Shaping a nanobody against the Giardia Trm112p-like protein

An asparagine on a strand of the Trm112p-like protein from Giardia intestinalis anchors the site considered here, meeting both the framework and the CDR3 loop of a nanobody. All structures here are modeled, and every effect on binding is a prediction drawn from them, not a measurement.

The target sequence is: MYLSALGVLACPHCRAPFILSCTALQRDEFTDLHKRAKVSAILTRACWKRILNSCIAGKIAVPEKYALHDSDVVDPEALTDEEVDQFYELLFLQAVVEGELICSGCNKAYEIRNRIPRLTLLS

The starting nanobody, numbered sequentially rather than by an antibody scheme, is: EVQLVESGGGLVQPGGSLTLSCAASGFTFSEFSVAWYRQAPGKKRELVAFISKLGRTLYMDSVKGRFTISRDNAKNSVYLQMNSLRAEDTAVYYCAASSPRSPHASWGQGTLVTVSS

Here is the predicted structure of the unmutated complex.
């Protein structure tokens, strides 16, 4: 599971955002021609603070300028090319191999195994 | 059977401190993530603090620097140290434990914290 998923996933039971507890992380190697567009697509969801909080809880390095950013909003049009690369690496190259997603509303826990979040509605 | 019992609530003056405890029985906390939630009258229950099974922590912004969550797996307990208490911290505090192998969270009965002069 790439960290960008924290910007789009919600608890299937109560729709609250997730807390990530990462136990195994892998950095993928990938060449991408659409970094700015992909980073912008996530950041426009106004989700930075919950991604940041999960990174702090998981001790995952974040872009230094945004490590103390106390807002969900990061304006993608204000990013330098270097900042876009830093966000791209965080959101689209850092893959959670093993861990848990814990609902911040109902505290239900869901496994991440083999890079796949196990978000079942029936178990 | 998993059981959680909160304790340590009470009446305290503004600026005071309390330590909440969450004791588990019927299971080993080391396999569980634990969170403290609170619910003030007429308000939604909200997450206050979280500690993973690996001991990594998260706090809501309004309690950062004032509250500390910790775990003692040998005592099968989780603690919430609350310092610099304010009237807005008045609520019933619940501990909750979860694991992917127990998809329904286990909740305690709650402990009342009242911050009043």
């Amino acid at each position: 599971m790439y960290l960008s998923a924290l910007g789009v996933l919600a608890c299937p039971h109560c729709r609250a955002p997730f807390i990530l507890s990462c136990t195994a992380l892998q950095r993928d190697e990938f060449t991408d021609l659409h970094k700015r567009a992909k980073v912008s697509a996530i950041l426009t969801r106004a989700c930075w603070k919950r991604i940041l909080n999960s990174c702090i809880a998981g001790k995952i390095a974040v872009p230094e300028k945004y490590a103390l950013h106390d807002s969900d909003v990061v304006d993608p049009e204000a990013l330098t090319d270097e900042e876009v690369d830093q966000f791209y690496e965080l959101l689209f190259l850092q893959a959670v191999v093993e861990g848990e997603l814990i609902c911040s509303g109902c505290n239900k826990a869901y496994e991440i195994r083999n890079r796949i979040p196990r978000l079942t509605l029936l178990s | 059977e998993v059981q959680l019992v909160e304790s340590g609530g009470g009446l305290v003056q503004p600026g005071g401190s309390l330590t909440l405890s969450c004791a588990a029985s019927g299971f080993t906390f080391s396999e569980f993530s634990v969170a403290w939630y609170r619910q003030a009258p007429g308000k939604k229950r909200e997450l206050v603090a979280f500690i993973s099974k690996l001991g990594r922590t998260l706090y809501m912004d309004s309690v950062k620097g004032r509250f500390t969550i910790s775990r003692d797996n040998a005592k099968n307990s989780v603690y919430l140290q609350m310092n610099s208490l304010r009237a807005e911290d008045t609520a019933v505090y619940y501990c909750a434990a979860s694991s992917p192998r127990s998809p329904h969270a286990s909740w305690g009965q709650g402990t009342l914290v009242t911050v009043s002069s």

That asparagine, target Asn107, forms hydrogen bonds with binder Tyr37 and Ser98. From CDR2, Phe50 rests against target Ile19 and Ile102, Lys53 makes a salt bridge with target Glu100, and Arg56 bonds to the target backbone. Framework Asp61 pairs with target Lys49. Each candidate carries one edit to the reference, the best binder so far, which at first is the starting design.

Consider arginine 101 to asparagine, which is predicted to worsen binding greatly. Arg101 in CDR3 has no lasting contact with the target, yet the candidate cannot be placed reliably without it. The contacts do not explain this loss.

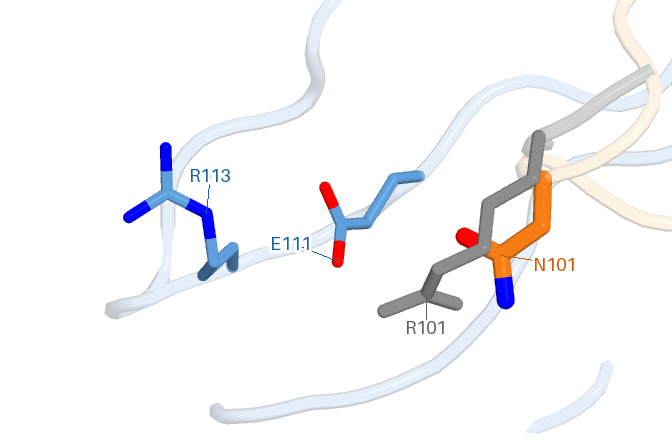
Arginine 101 to asparagine near target Glu111 and Arg113, with the old side chain in gray, the new in orange and target residues in blue. Here and below, any dashes link polar atoms that lie close in one sampled model; some don't hold up in repeat predictions, and the text doesn't count them.

With serine 98 to arginine introduced, predicted affinity falls sharply. Ser98 in CDR3 hydrogen-bonds to both the backbone and side chain of target Asn107, whereas the arginine candidate finds no convincing pose. A long, charged side chain probably cannot fit where the small hydroxyl sits.

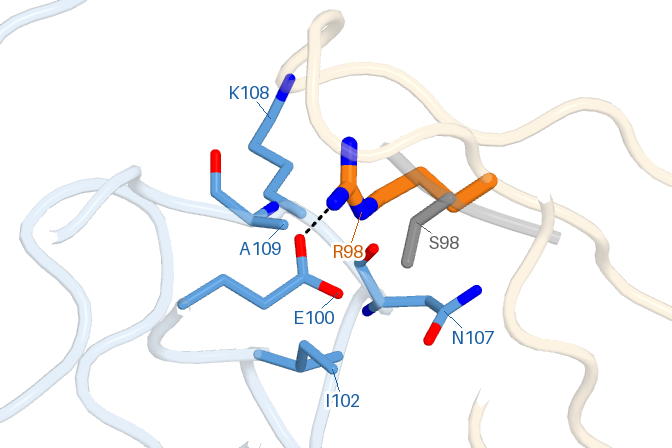
Serine 98 to arginine, with target Glu100, Ile102 and Asn107 to Ala109.

As long as serine 98 to histidine is included, the binder is expected to fall far short of the reference. No dependable arrangement replaces the serine's bonds to target Asn107. Histidine can form hydrogen bonds too, but its ring may be too bulky here.

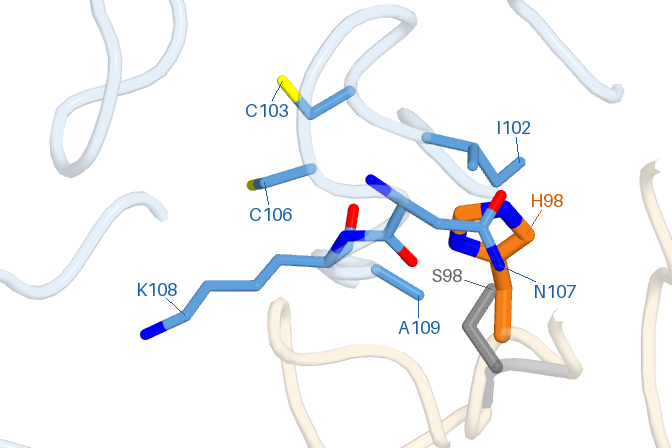
Serine 98 to histidine, laid onto the reference pose beside target Ile102, Cys106 and Asn107.

Consider serine 33 to lysine, which weakens modeled binding severely. Ser33 in CDR1 only grazes target Glu100 and Ile102, and with lysine the binding mode becomes uncertain. A nearby acid does not guarantee a salt bridge, since the new side chain must also fit.

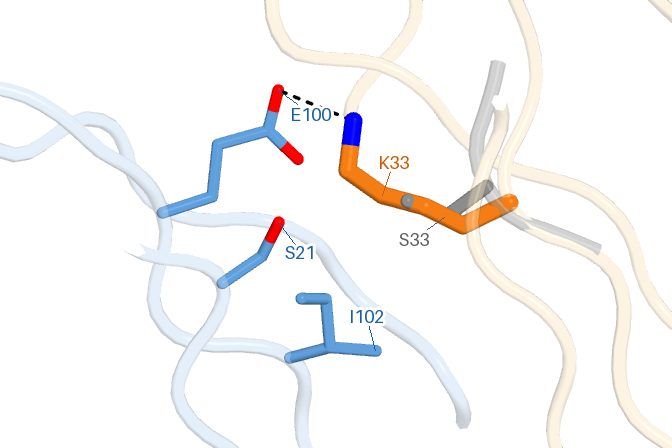
Serine 33 to lysine, with target Ser21, Glu100 and Ile102.

With serine 99 to tryptophan introduced, computed affinity drops steeply. This CDR3 serine lightly brushes target Ala109, and the tryptophan candidate has no well-defined placement. The loop may lack room for so large a ring system.

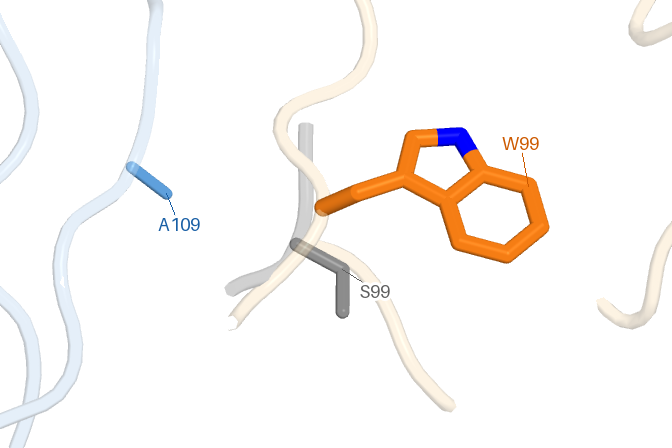
Serine 99 to tryptophan beside target Ala109.

As long as it carries serine 99 to phenylalanine, the binder is predicted to trail the reference badly. The light touch on target Ala109 again gives way to an uncertain complex, suggesting that even a smaller aromatic crowds or reshapes the loop.

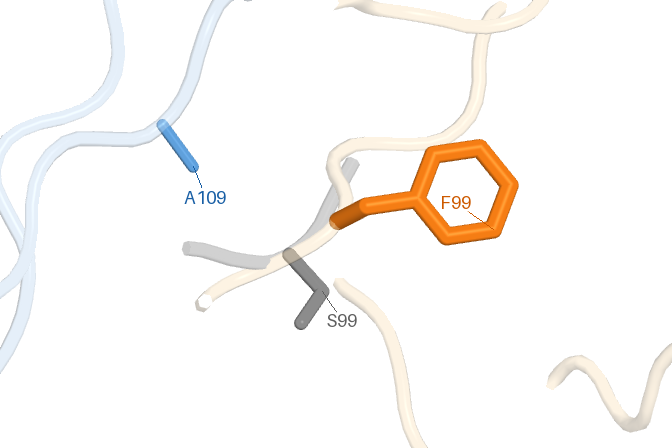
Serine 99 to phenylalanine beside target Ala109.

Consider leucine 54 to isoleucine, which leaves predicted binding about the same. Leu54 in CDR2 leans on target Thr23, while isoleucine just reaches target Cys22. Binder Arg56 gains contact with target Lys59, though this brings two positive charges together. The small changes may cancel, and the starting design remains the reference.

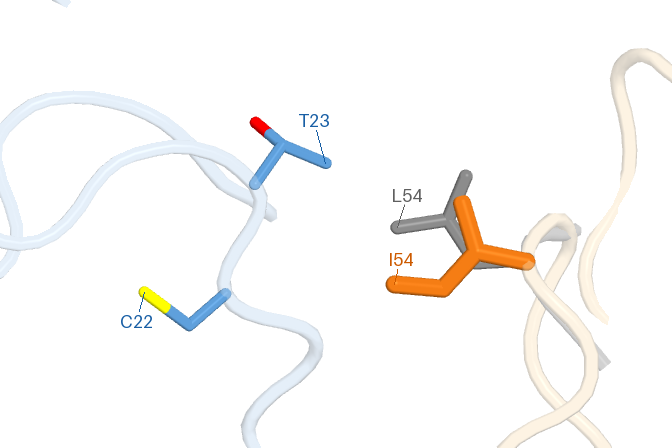
Leucine 54 to isoleucine, with target Cys22 and Thr23.

With serine 33 to histidine introduced, predicted affinity rises. Where serine hardly reaches the target, His33 hydrogen-bonds to target Glu100 and lies against both it and Ile102. A compact polar ring appears to suit this partly acidic, partly hydrophobic patch better than flexible lysine does. Elsewhere, binder His104 gains a hydrogen bond to target Lys108, while binder Tyr37 loses its bond to target Asn107 and packing against target Thr23 and Tyr110 lapses. This candidate becomes the reference.

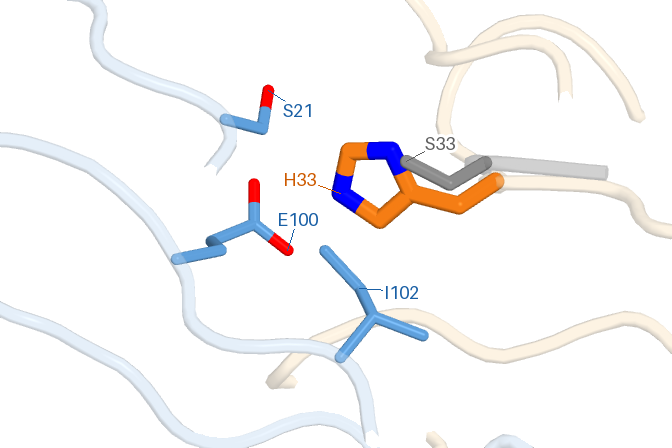
Serine 33 to histidine, with target Ser21, Glu100 and Ile102.

As long as serine 98 to tyrosine is included, the binder is expected to underperform the reference by a wide margin. The serine bonds to target Asn107, but tyrosine yields no trustworthy pose. Its hydroxyl, at the far end of a ring, presumably cannot stand in for the serine's.

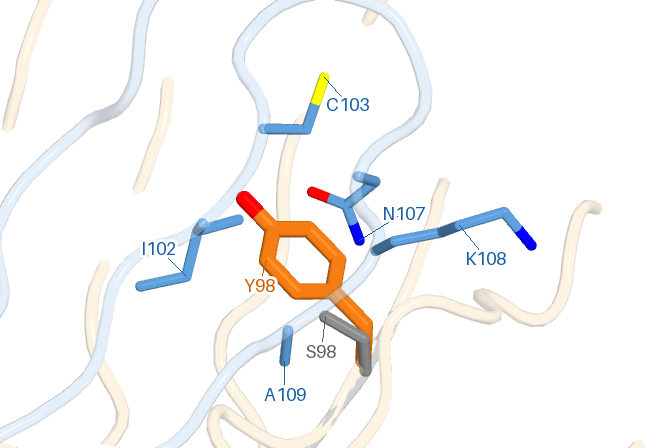
Serine 98 to tyrosine, laid onto the reference pose beside target Ile102, Asn107 and Lys108.

Consider alanine 96 to arginine, which has little effect on modeled binding. This CDR3 position keeps its backbone hydrogen bond and packing with target Asn107, and arginine adds a bond to the backbone of target Cys106. Packing grows at target Lys108 and Tyr110, but binder Ala105 and Trp107 lose their hold on target Asn107 and Cys106, respectively. The trade seems even, and alanine stays.

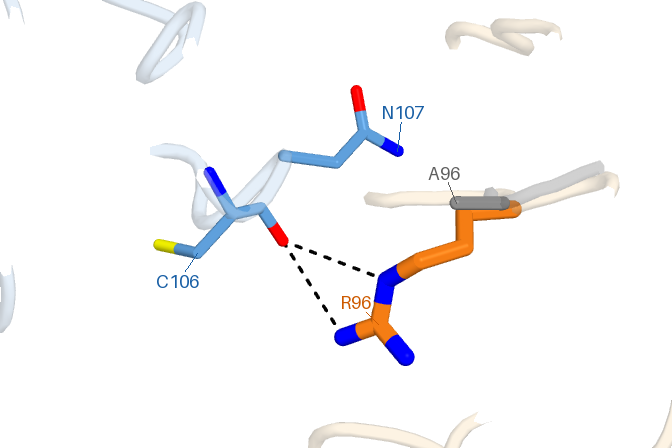
Alanine 96 to arginine, with target Cys106 and Asn107.

With phenylalanine 50 to tyrosine introduced, computed affinity falls a long way. Both rings sit against target Ile19 and Ile102, so the contacts alone do not account for it. One possibility is that the added hydroxyl is buried beside these hydrophobic residues, giving up water without gaining a partner.

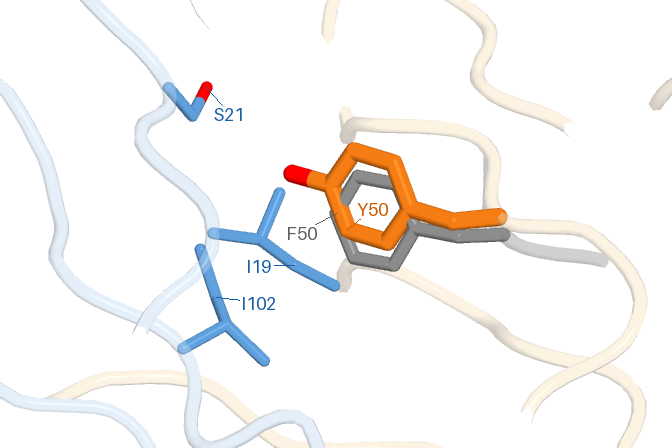
Phenylalanine 50 to tyrosine, with target Ile19, Ser21 and Ile102.

As long as serine 52 to aspartate is included, the binder is predicted to outbind the reference. Ser52 in CDR2 scarcely meets target Ser21, whereas aspartate presses against it and forms a hydrogen bond. The longer side chain, a good acceptor, likely closes the gap. Binder Arg56 also regains a bond to the backbone of target Cys22 seen in the starting design. The edit joins His33 in the reference.

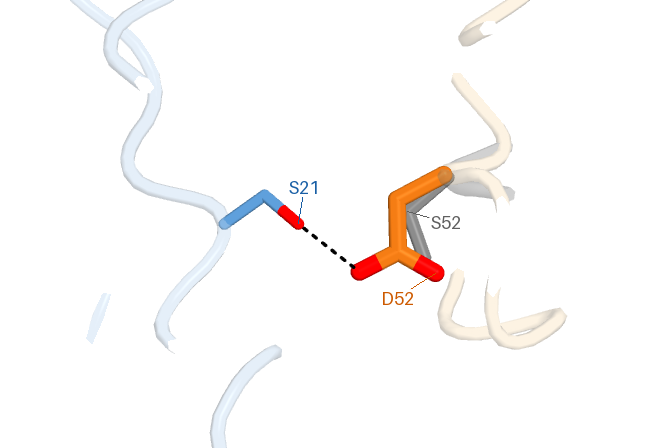
Serine 52 to aspartate beside target Ser21.

Consider phenylalanine 50 to valine, which tends to leave predicted binding alone. Valine only skims target Ile19 and Ile102, but binder Leu47 gains packing against target Ser104, perhaps in compensation. Together with the tyrosine result, this suggests that the position tolerates lost bulk better than an added hydroxyl. Phenylalanine is retained.

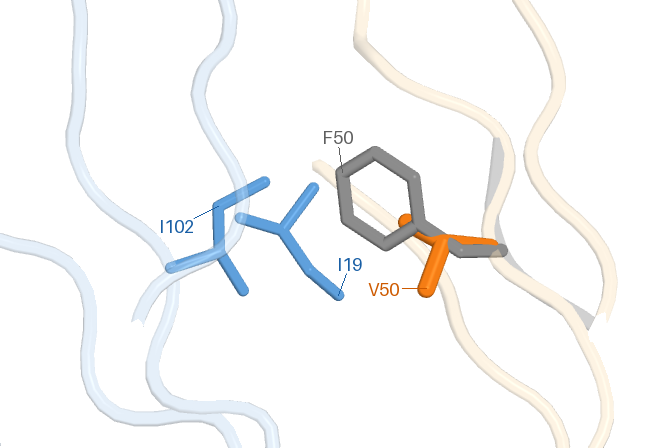
Phenylalanine 50 to valine, with target Ile19 and Ile102.

With serine 98 to leucine introduced, modeled affinity plunges. Leucine's side chain cannot reproduce the serine's hydrogen bonds to target Asn107, and no clear binding mode emerges. Extra bulk and lost polarity may both contribute.

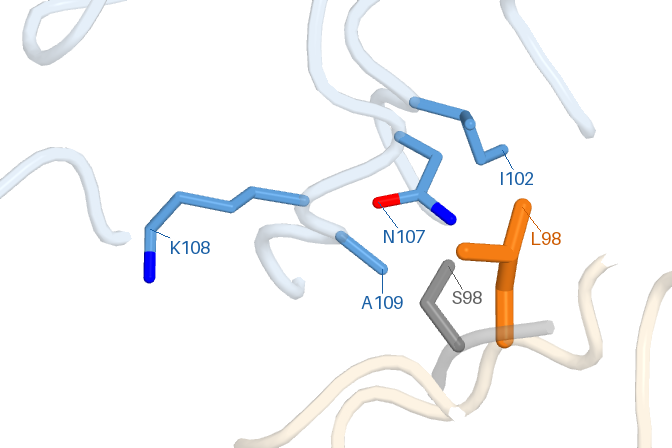
Serine 98 to leucine, with target Ile102 and Asn107 to Ala109.

As long as it carries proline 103 to tyrosine, the binder is expected to track the reference closely. Pro103 in CDR3 shares a backbone-to-backbone hydrogen bond with target Ala109, while tyrosine merely brushes target Lys108, which loses its bond to binder His104. New packing by binder Ser98 on target Asn107 and binder Pro100 on target Ala109 may offset this. The edit is not carried forward.

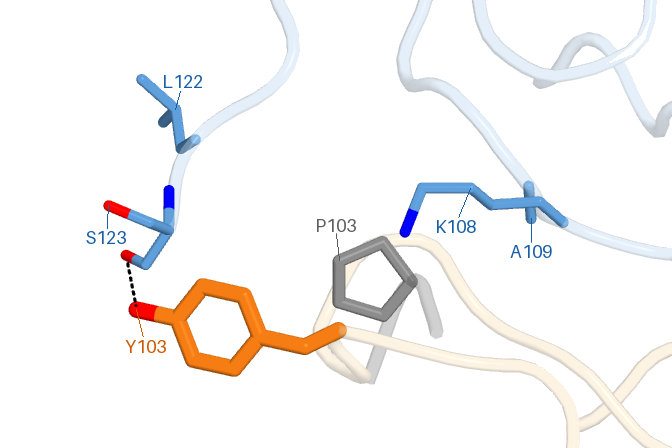
Proline 103 to tyrosine, with target Lys108, Ala109, Leu122 and Ser123.

Consider proline 100 to serine, which is predicted to improve binding. Both residues lie against target Glu100 and Glu111, but serine at this CDR3 position also hydrogen-bonds to Glu100 through its backbone and its side chain. Proline has neither a backbone NH nor a hydroxyl to offer a carboxylate, which plausibly explains the gain. The reference now includes Ser100.

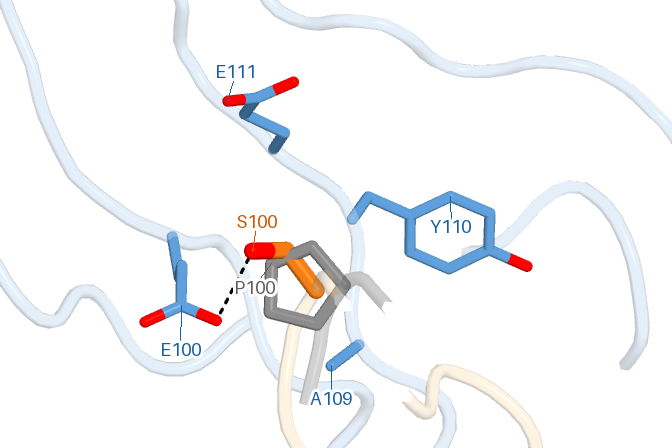
Proline 100 to serine, with target Glu100 and Ala109 to Glu111.

With serine 100 to glycine introduced, computed affinity holds steady. Glycine gives up the side-chain bond and the packing, yet keeps the backbone bond to target Glu100. This points to the backbone NH as the main advantage over proline. Serine stays in the reference.

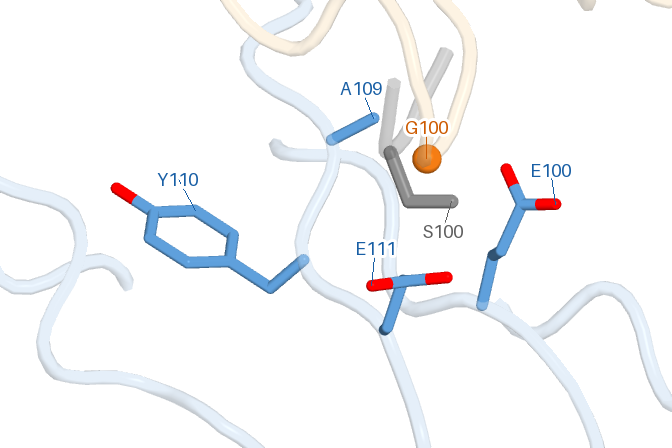
Serine 100 to glycine, with target Glu100 and Ala109 to Glu111.

As long as leucine 58 to threonine is included, the binder is predicted to roughly match the reference. Leu58 in CDR2 rests on target Asn53, while threonine makes only glancing contact with target Ile19, Asn53 and Ala57. Binder Leu47 picks up packing on target Ser104, possibly making up the difference. The reference keeps leucine.

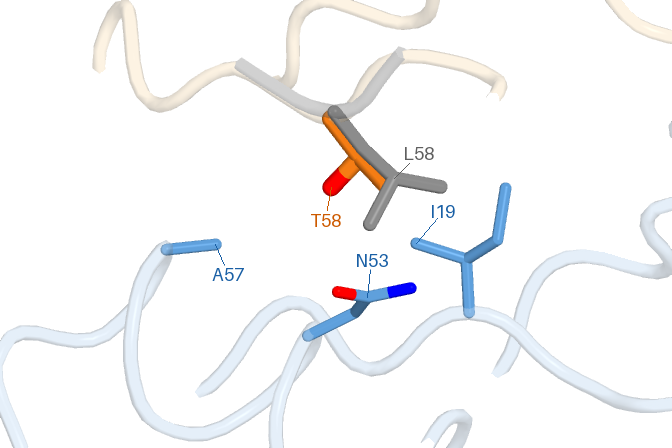
Leucine 58 to threonine, with target Ile19, Asn53 and Ala57.

Consider serine 98 to aspartate, which is expected to worsen binding drastically. The serine's bonds to target Asn107 give way to a complex that cannot be modeled with confidence. Aspartate is fairly small, but it is charged and its side chain normally cannot donate a hydrogen bond. Every replacement tried here is consistent with a need for a short, precisely placed hydroxyl.

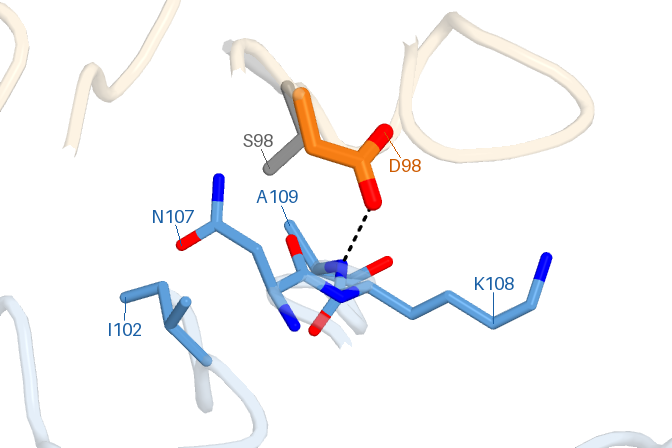
Serine 98 to aspartate, with target Ile102 and Asn107 to Ala109.

The best design overall combines serine 33 to histidine, serine 52 to aspartate and proline 100 to serine. It is predicted to bind far better than the start, and its interface is modeled with confidence.

Its sequence is: EVQLVESGGGLVQPGGSLTLSCAASGFTFSEFHVAWYRQAPGKKRELVAFIDKLGRTLYMDSVKGRFTISRDNAKNSVYLQMNSLRAEDTAVYYCAASSSRSPHASWGQGTLVTVSS

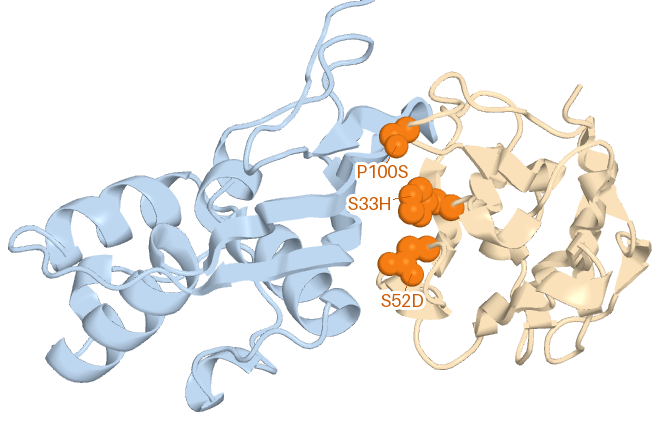
The whole final complex, with the target in pale blue, the binder in pale orange and the side chains that differ from the start as orange spheres.

For this target, the predictions favor well-placed hydrogen bonds around a modest hydrophobic patch. Target Asn107 is held by binder Ser98 and by binder Tyr37, whose bond to it is present again in the final model. Target Glu100 is best served by histidine at binder position 33 and a free backbone NH, from serine or glycine, at position 100, alongside the salt bridge from binder Lys53. Target Ser21 favors aspartate at binder position 52, and target Ile19 and Ile102 suit a nonpolar side chain at position 50, either phenylalanine or valine.

Binder positions 54, 58, 96 and 103 accept the edits tried with no clear predicted gain. The predictions argue against replacing binder Ser98, and against lysine at 33, tyrosine at 50, large aromatics at 99 and asparagine at 101.